# Substitutions in a minibinder against a HigB family toxin

Target, a bacterial type II toxin-antitoxin system HigB family toxin: MRIFFMRIVSRKAVREATAEHPEWGASLNAWYKIAKNADWKNFADVRNSWKNSDVVGRFVVFDISHNRCRLIATIKYKWRMVYIRRVLSHAEYDEEEWQKS

Starting binder, 92 residues: MNVKELVKAAIKVAKKLLGEEKLKEFKEAIEDIGEDNIKLFIDPLKKVPFEKALKYFLALLLSAISKDKKKEEKYDKIFEEGDKEADKAKSQ

The target site combined a strand surface (Arg7, Val9, Met81, Tyr83) with nearby Trp79 and many basic side chains, including Arg11, Lys12, Arg15, Lys76 and Arg85. Binder helices 2 to 5 faced it. All structures and binding effects here were computed, not measured. Below, residues belong to the binder unless labelled as the target's.

## Design 1: p.Leu60Asp

Compared with the starting binder, p.Leu60Asp showed a predicted loss of affinity. Leu60, in helix 4, had packed against target Arg7 and Met81. Aspartate still touched the methionine and formed a salt bridge with the arginine, but Glu72 lost its own bridge to that arginine. Trading hydrophobic packing for a relocated ion pair was probably a poor exchange.

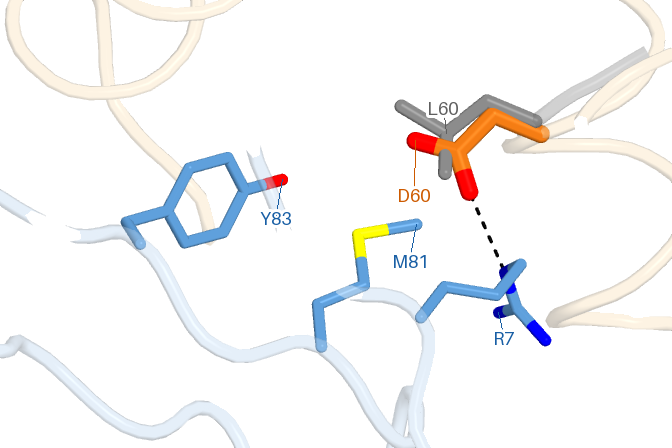
Close-up of p.Leu60Asp with target Arg7, Met81 and Tyr83, showing the old side chain in gray, the new in orange and target residues in blue. Dashes in these pictures mark polar contacts in a single prediction; some don't hold up in repeat predictions, and the text doesn't count them.

## Design 2: p.Asp76Thr

The p.Asp76Thr substitution seemed to help predicted binding and became the current lead. In helix 5, salt bridges to target Arg2 and Arg7 gave way to a threonine hydrogen bond with Arg7. Elsewhere, Ser63 packed against that arginine, and Glu28 reached target Lys78 and Trp79. The local contacts alone did not explain the gain.

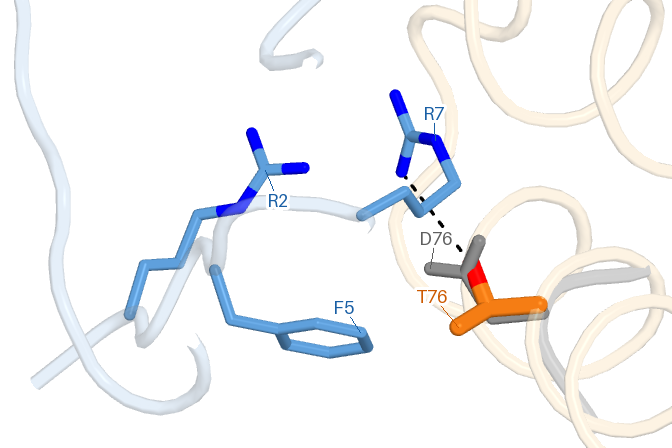
The p.Asp76Thr substitution beside target Arg2, Phe5 and Arg7.

## Design 3: p.Pro44Tyr

After p.Pro44Tyr, predicted affinity fell far below that of the current lead. Pro44, in helix 3, had rested against target Lys12. The variant could not be placed reliably on the target, perhaps because the aromatic ring lacked room.

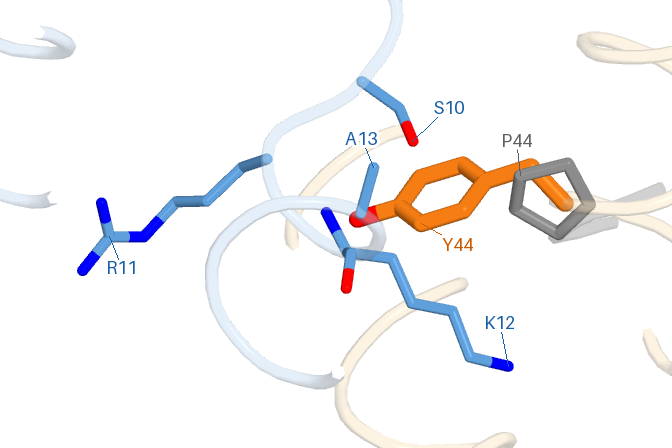
The p.Pro44Tyr variant laid onto the earlier pose, near target Ser10, Arg11 and Lys12.

## Design 4: p.Asn37Phe

Relative to the current lead, the binder carrying p.Asn37Phe showed a large predicted loss of affinity. Asn37, in helix 3, had hydrogen-bonded to target Thr74 and Arg85. Phenylalanine packed against target Thr74, Lys76 and Tyr83 but could make neither bond, which likely left polar groups unsatisfied.

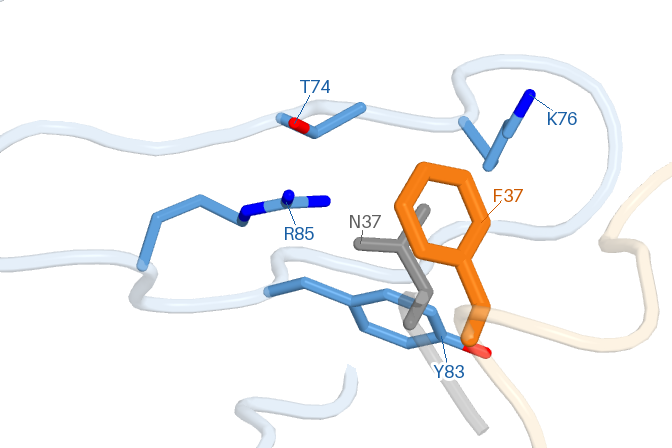
The p.Asn37Phe substitution among target Thr74, Lys76, Tyr83 and Arg85.

## Design 5: p.Pro44Asp, p.Leu45Tyr and p.Lys90Asn

Together, p.Pro44Asp, p.Leu45Tyr and p.Lys90Asn appeared to help modelled binding, and all were carried forward. Where proline had only packed, Asp44 added a salt bridge with target Lys12 and a hydrogen bond to target Ser10. Position 45 had no persistent target contact before or after. Position 90, in helix 5, shifted from target Arg15 to Lys12 and shed a positive charge. Better charge complementarity was plausible, although no single substitution could be credited.

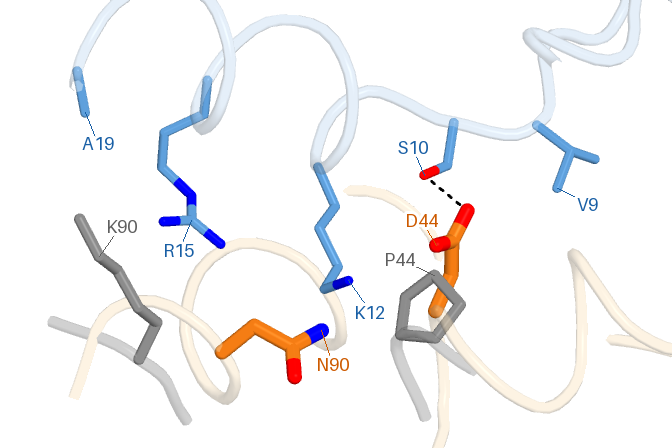
The p.Pro44Asp and p.Lys90Asn substitutions with target Ser10, Lys12 and Arg15.

## Design 6: p.Ile33Gln, p.Leu60Met and p.Asp87Pro

After p.Ile33Gln, p.Leu60Met and p.Asp87Pro, predicted affinity was about level with the current lead, which was retained. Gln33, in helix 2, gained a hydrogen bond to target Tyr83 but left target Met81. Met60 kept that methionine contact and lost target Arg7. Pro87, in helix 5, gave up a salt bridge to target Arg15 while adding packing against target Lys12. Gains and losses may have cancelled.

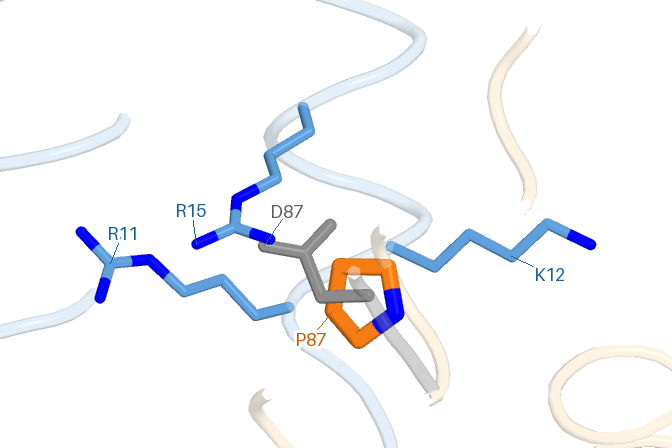
The p.Asp87Pro substitution beside target Arg11, Lys12 and Arg15.

## Design 7: p.Glu28His, p.Asp44Phe and p.Phe79Arg

Against the current lead, the binder carrying p.Glu28His, p.Asp44Phe and p.Phe79Arg showed a steep drop in predicted affinity. No dependable bound arrangement emerged. Glu28 had only grazed target Trp79, whereas Asp44 had bonded to target Ser10 and Lys12, and Phe79 had covered target Arg7, Ile8 and Val9. Another ring at position 44 and a positive charge near the target arginine were both suspects.

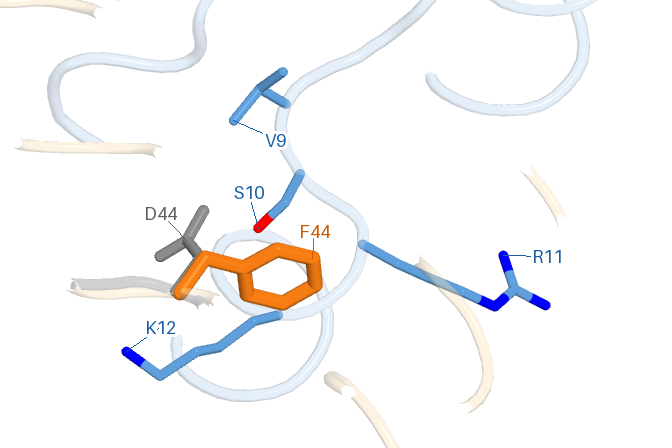
The p.Asp44Phe change laid onto the earlier pose, near target Val9, Ser10 and Lys12.

## Design 8: p.Phe79Gly

On its own, p.Phe79Gly seemed to hurt predicted binding. The helix 5 ring had lain across target Arg7, Ile8 and Val9, while glycine scarcely reached the arginine. Ser63 also lost its hydrogen bond to that residue. The ring probably supplied useful nonpolar cover, and glycine also tends to destabilize helices.

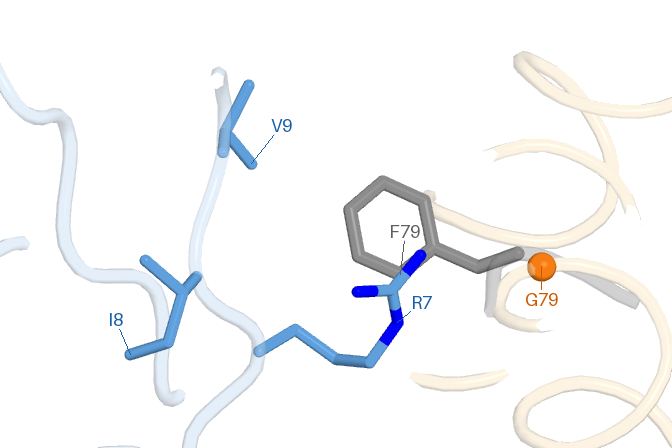
The p.Phe79Gly substitution over target Arg7, Ile8 and Val9.

## Design 9: p.Asn37Asp

After p.Asn37Asp, the binder gained predicted affinity and became the current lead. Aspartate preserved the hydrogen bond to target Thr74 and the packing against target Tyr83, and now formed salt bridges with target Lys76 and Arg85. A nearly unchanged shape with an added negative charge apparently suited this basic patch.

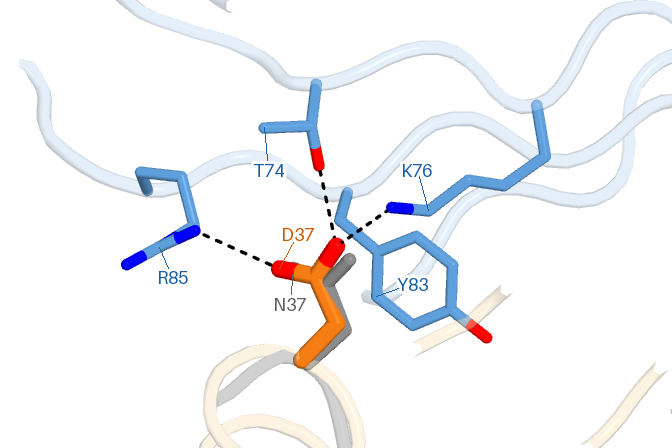
The p.Asn37Asp substitution among target Thr74, Lys76, Tyr83 and Arg85.

## Design 10: p.Asp32Glu

In comparison with the current lead, the binder carrying p.Asp32Glu showed essentially unchanged predicted affinity and was not adopted. Both acids hydrogen-bonded to and packed against target Trp79, suggesting that this helix 2 position accommodated either length.

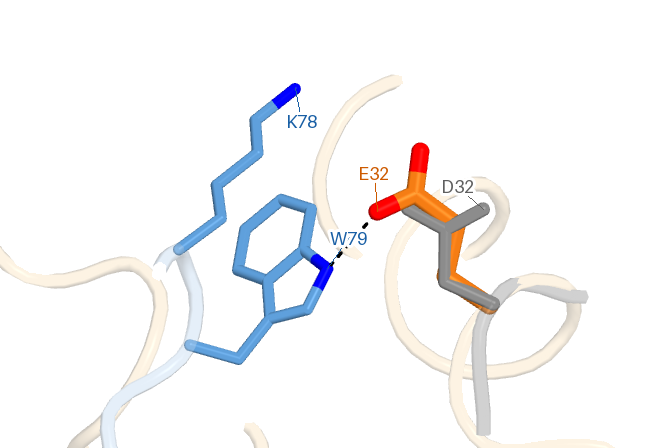
The p.Asp32Glu substitution beside target Lys78 and Trp79.

## Design 11: p.Ala29Val, p.Leu60Phe and p.Ile65Ala

Combined, p.Ala29Val, p.Leu60Phe and p.Ile65Ala appeared to weaken modelled binding. Val29 touched target Trp79 as alanine had, but shortening Ile65 removed its contact with that ring. Phe60 extended its packing to target Val9 and Tyr83, while Phe41 lost the valine. The larger residue may simply have displaced a neighbour, though the effects were not separable.

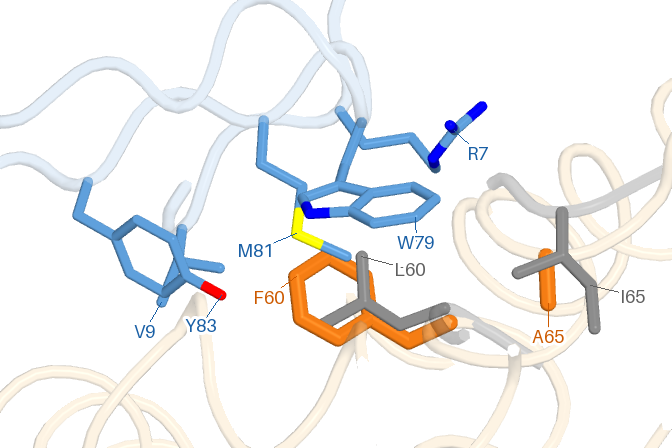
The p.Leu60Phe and p.Ile65Ala substitutions with target Val9, Trp79, Met81 and Tyr83.

## Design 12: p.Phe41Ile, p.Ser63Lys and p.Thr76Asp

After p.Phe41Ile, p.Ser63Lys and p.Thr76Asp, predicted affinity dropped far below the current lead. The model found no convincing way to dock this variant. Phe41 had packed against target Val9, and Ser63 and Thr76 had both hydrogen-bonded to target Arg7. Undoing the earlier threonine gain may have contributed, as may placing lysine beside an arginine.

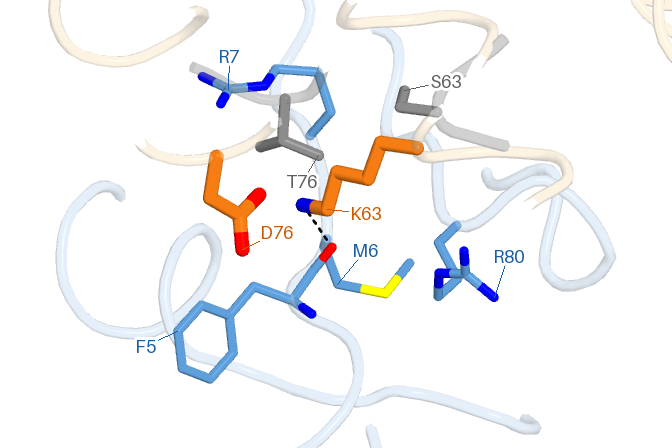
The p.Ser63Lys and p.Thr76Asp substitutions near target Arg7 and Arg80.

## Design 13: p.Ala29Glu, p.Phe41His and p.Glu73Asp

Relative to the current lead, the binder carrying p.Ala29Glu, p.Phe41His and p.Glu73Asp lost much of its predicted affinity. Glu29 bonded to target Lys78 and Trp79, but Glu28 lost contact with both. His41 left target Val9 to hydrogen-bond with target Tyr83, and Ile33 lost target Met81. Position 73 made no lasting target contact either way. The new polar bonds seemingly did not repay the lost hydrophobic packing.

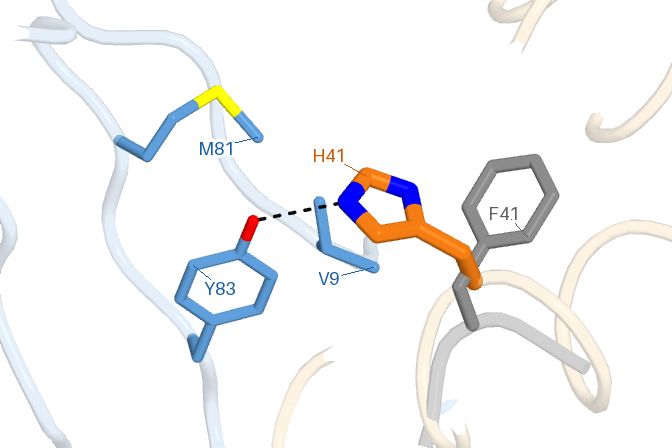
The p.Phe41His substitution with target Val9, Met81 and Tyr83.

## Design 14: p.Ala64Met, p.Phe79Asn and p.Asn90Tyr

The combination of p.Ala64Met, p.Phe79Asn and p.Asn90Tyr seemed to hurt predicted binding severely. Met64 reached beyond target Trp79 to Met81, which Leu60 no longer touched. Tyr90 added a hydrogen bond to target Lys12, whose salt bridge with Asp44 disappeared. Asn79 only brushed target Arg7 and lost Val9. This echoed design 8, though the other substitutions could also have mattered.

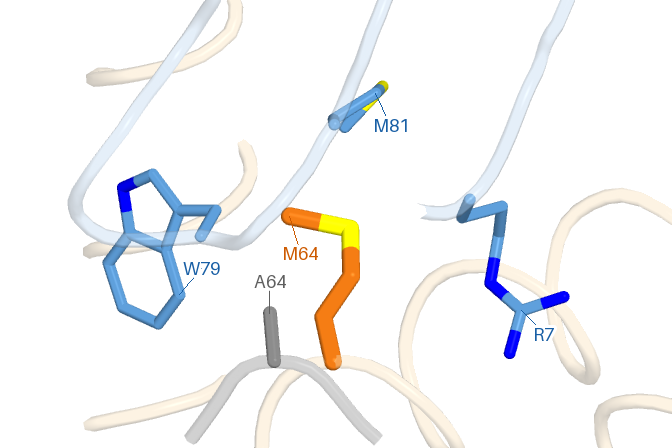
The p.Ala64Met substitution with target Arg7, Trp79 and Met81.

## Design 15: p.Asp37Leu

After p.Asp37Leu, predicted affinity was lower than that of the current lead. Leucine packed against target Thr74, Tyr83 and Arg85 but forfeited the aspartate's hydrogen bond and salt bridges. As with phenylalanine, nonpolar contact seemed an inadequate replacement here.

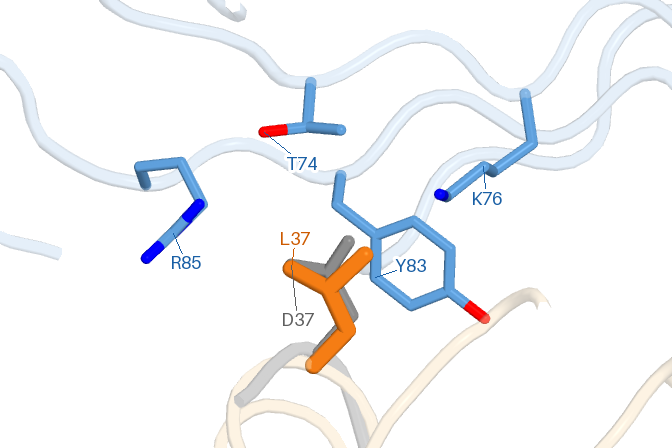
The p.Asp37Leu substitution among target Thr74, Lys76, Tyr83 and Arg85.

## Design 16: p.Asp32Glu, p.Asp44Thr and p.Glu73Ile

The binder carrying p.Asp32Glu, p.Asp44Thr and p.Glu73Ile roughly matched the current lead in predicted affinity and did not replace it. Glu32 again held target Trp79, and position 73 stayed off the interface. Thr44 made only glancing contact with target Val9, Ser10 and Lys12, losing the aspartate's bonds. Compact size may therefore have mattered more than charge at position 44.

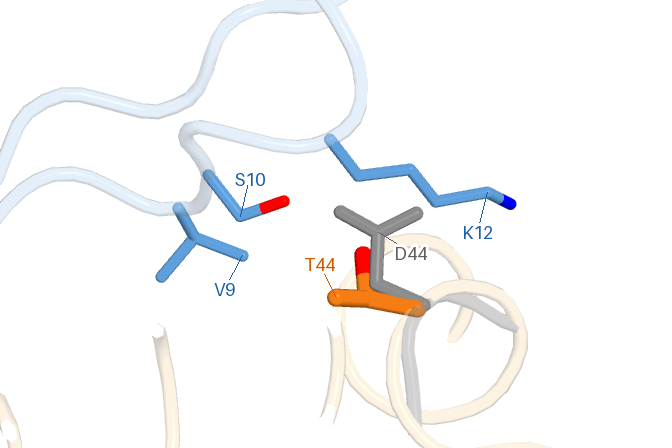
The p.Asp44Thr substitution beside target Val9, Ser10 and Lys12.

## Design 17: p.Ser63Lys

Alone, p.Ser63Lys appeared to damage predicted binding badly. Ser63, in helix 4, had hydrogen-bonded to and packed against target Arg7, whereas lysine merely skimmed target Phe4. Glu72 lost its salt bridges to target Arg7 and Arg80. A long cationic side chain probably disrupted this arginine network, which could also account for design 12.

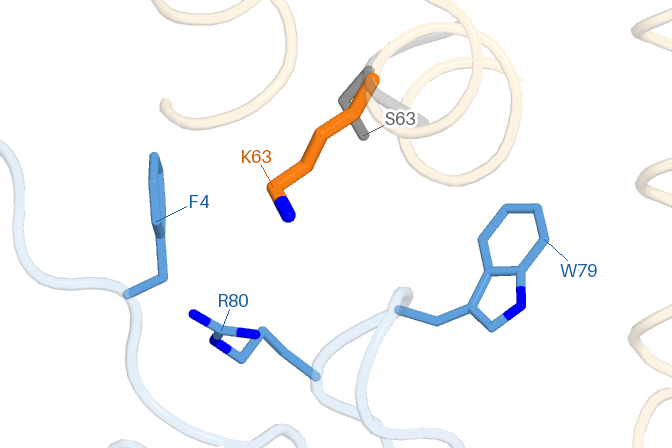
The p.Ser63Lys substitution near target Phe4, Trp79 and Arg80, with the old binder laid onto the new pose.

## What the target favored

Design 9 was the best overall, carrying p.Asn37Asp, p.Pro44Asp, p.Leu45Tyr, p.Asp76Thr and p.Lys90Asn. It was predicted to bind far better than the starting binder, with a confidently modelled interface.

Final sequence: MNVKELVKAAIKVAKKLLGEEKLKEFKEAIEDIGEDDIKLFIDDYKKVPFEKALKYFLALLLSAISKDKKKEEKYTKIFEEGDKEADKANSQ

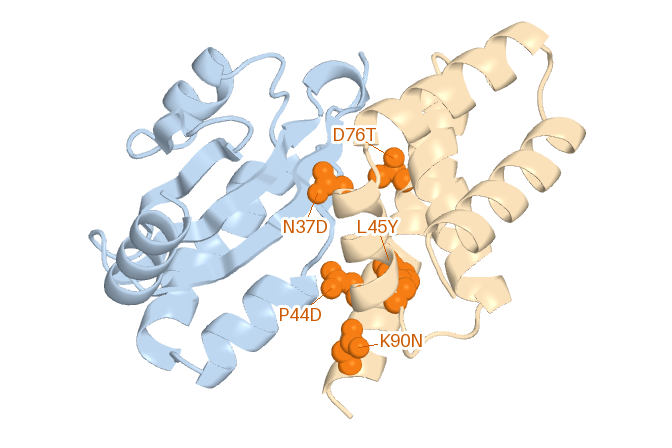
The final complex, with the target in pale blue, the binder in pale orange and side chains differing from the start as orange spheres.

The predictions favored a hydrophobic centre: Phe79 and Phe41 on target Val9, Leu60 and Ile33 on target Met81, and Ala29, Ala64 and Ile65 around target Trp79. Phe79 and Leu60 had the most direct support from single substitutions.

Around that centre, they favored acids facing the target's basic residues, most clearly Asp37 between target Lys76 and Arg85. Glu72, Asp83 and Asp87 made further salt bridges, and position 32 accepted either acid. Extra negative charge did not always help: near target Arg7, the models preferred leucine at 60 and threonine at 76 to aspartate, alongside a small serine at 63. Position 44 suited a compact residue such as aspartate or threonine.

The predictions argued against nonpolar residues at 37, aromatic rings at 44, lysine at 63, loss of the ring at 79, and new contacts that merely displaced existing ones.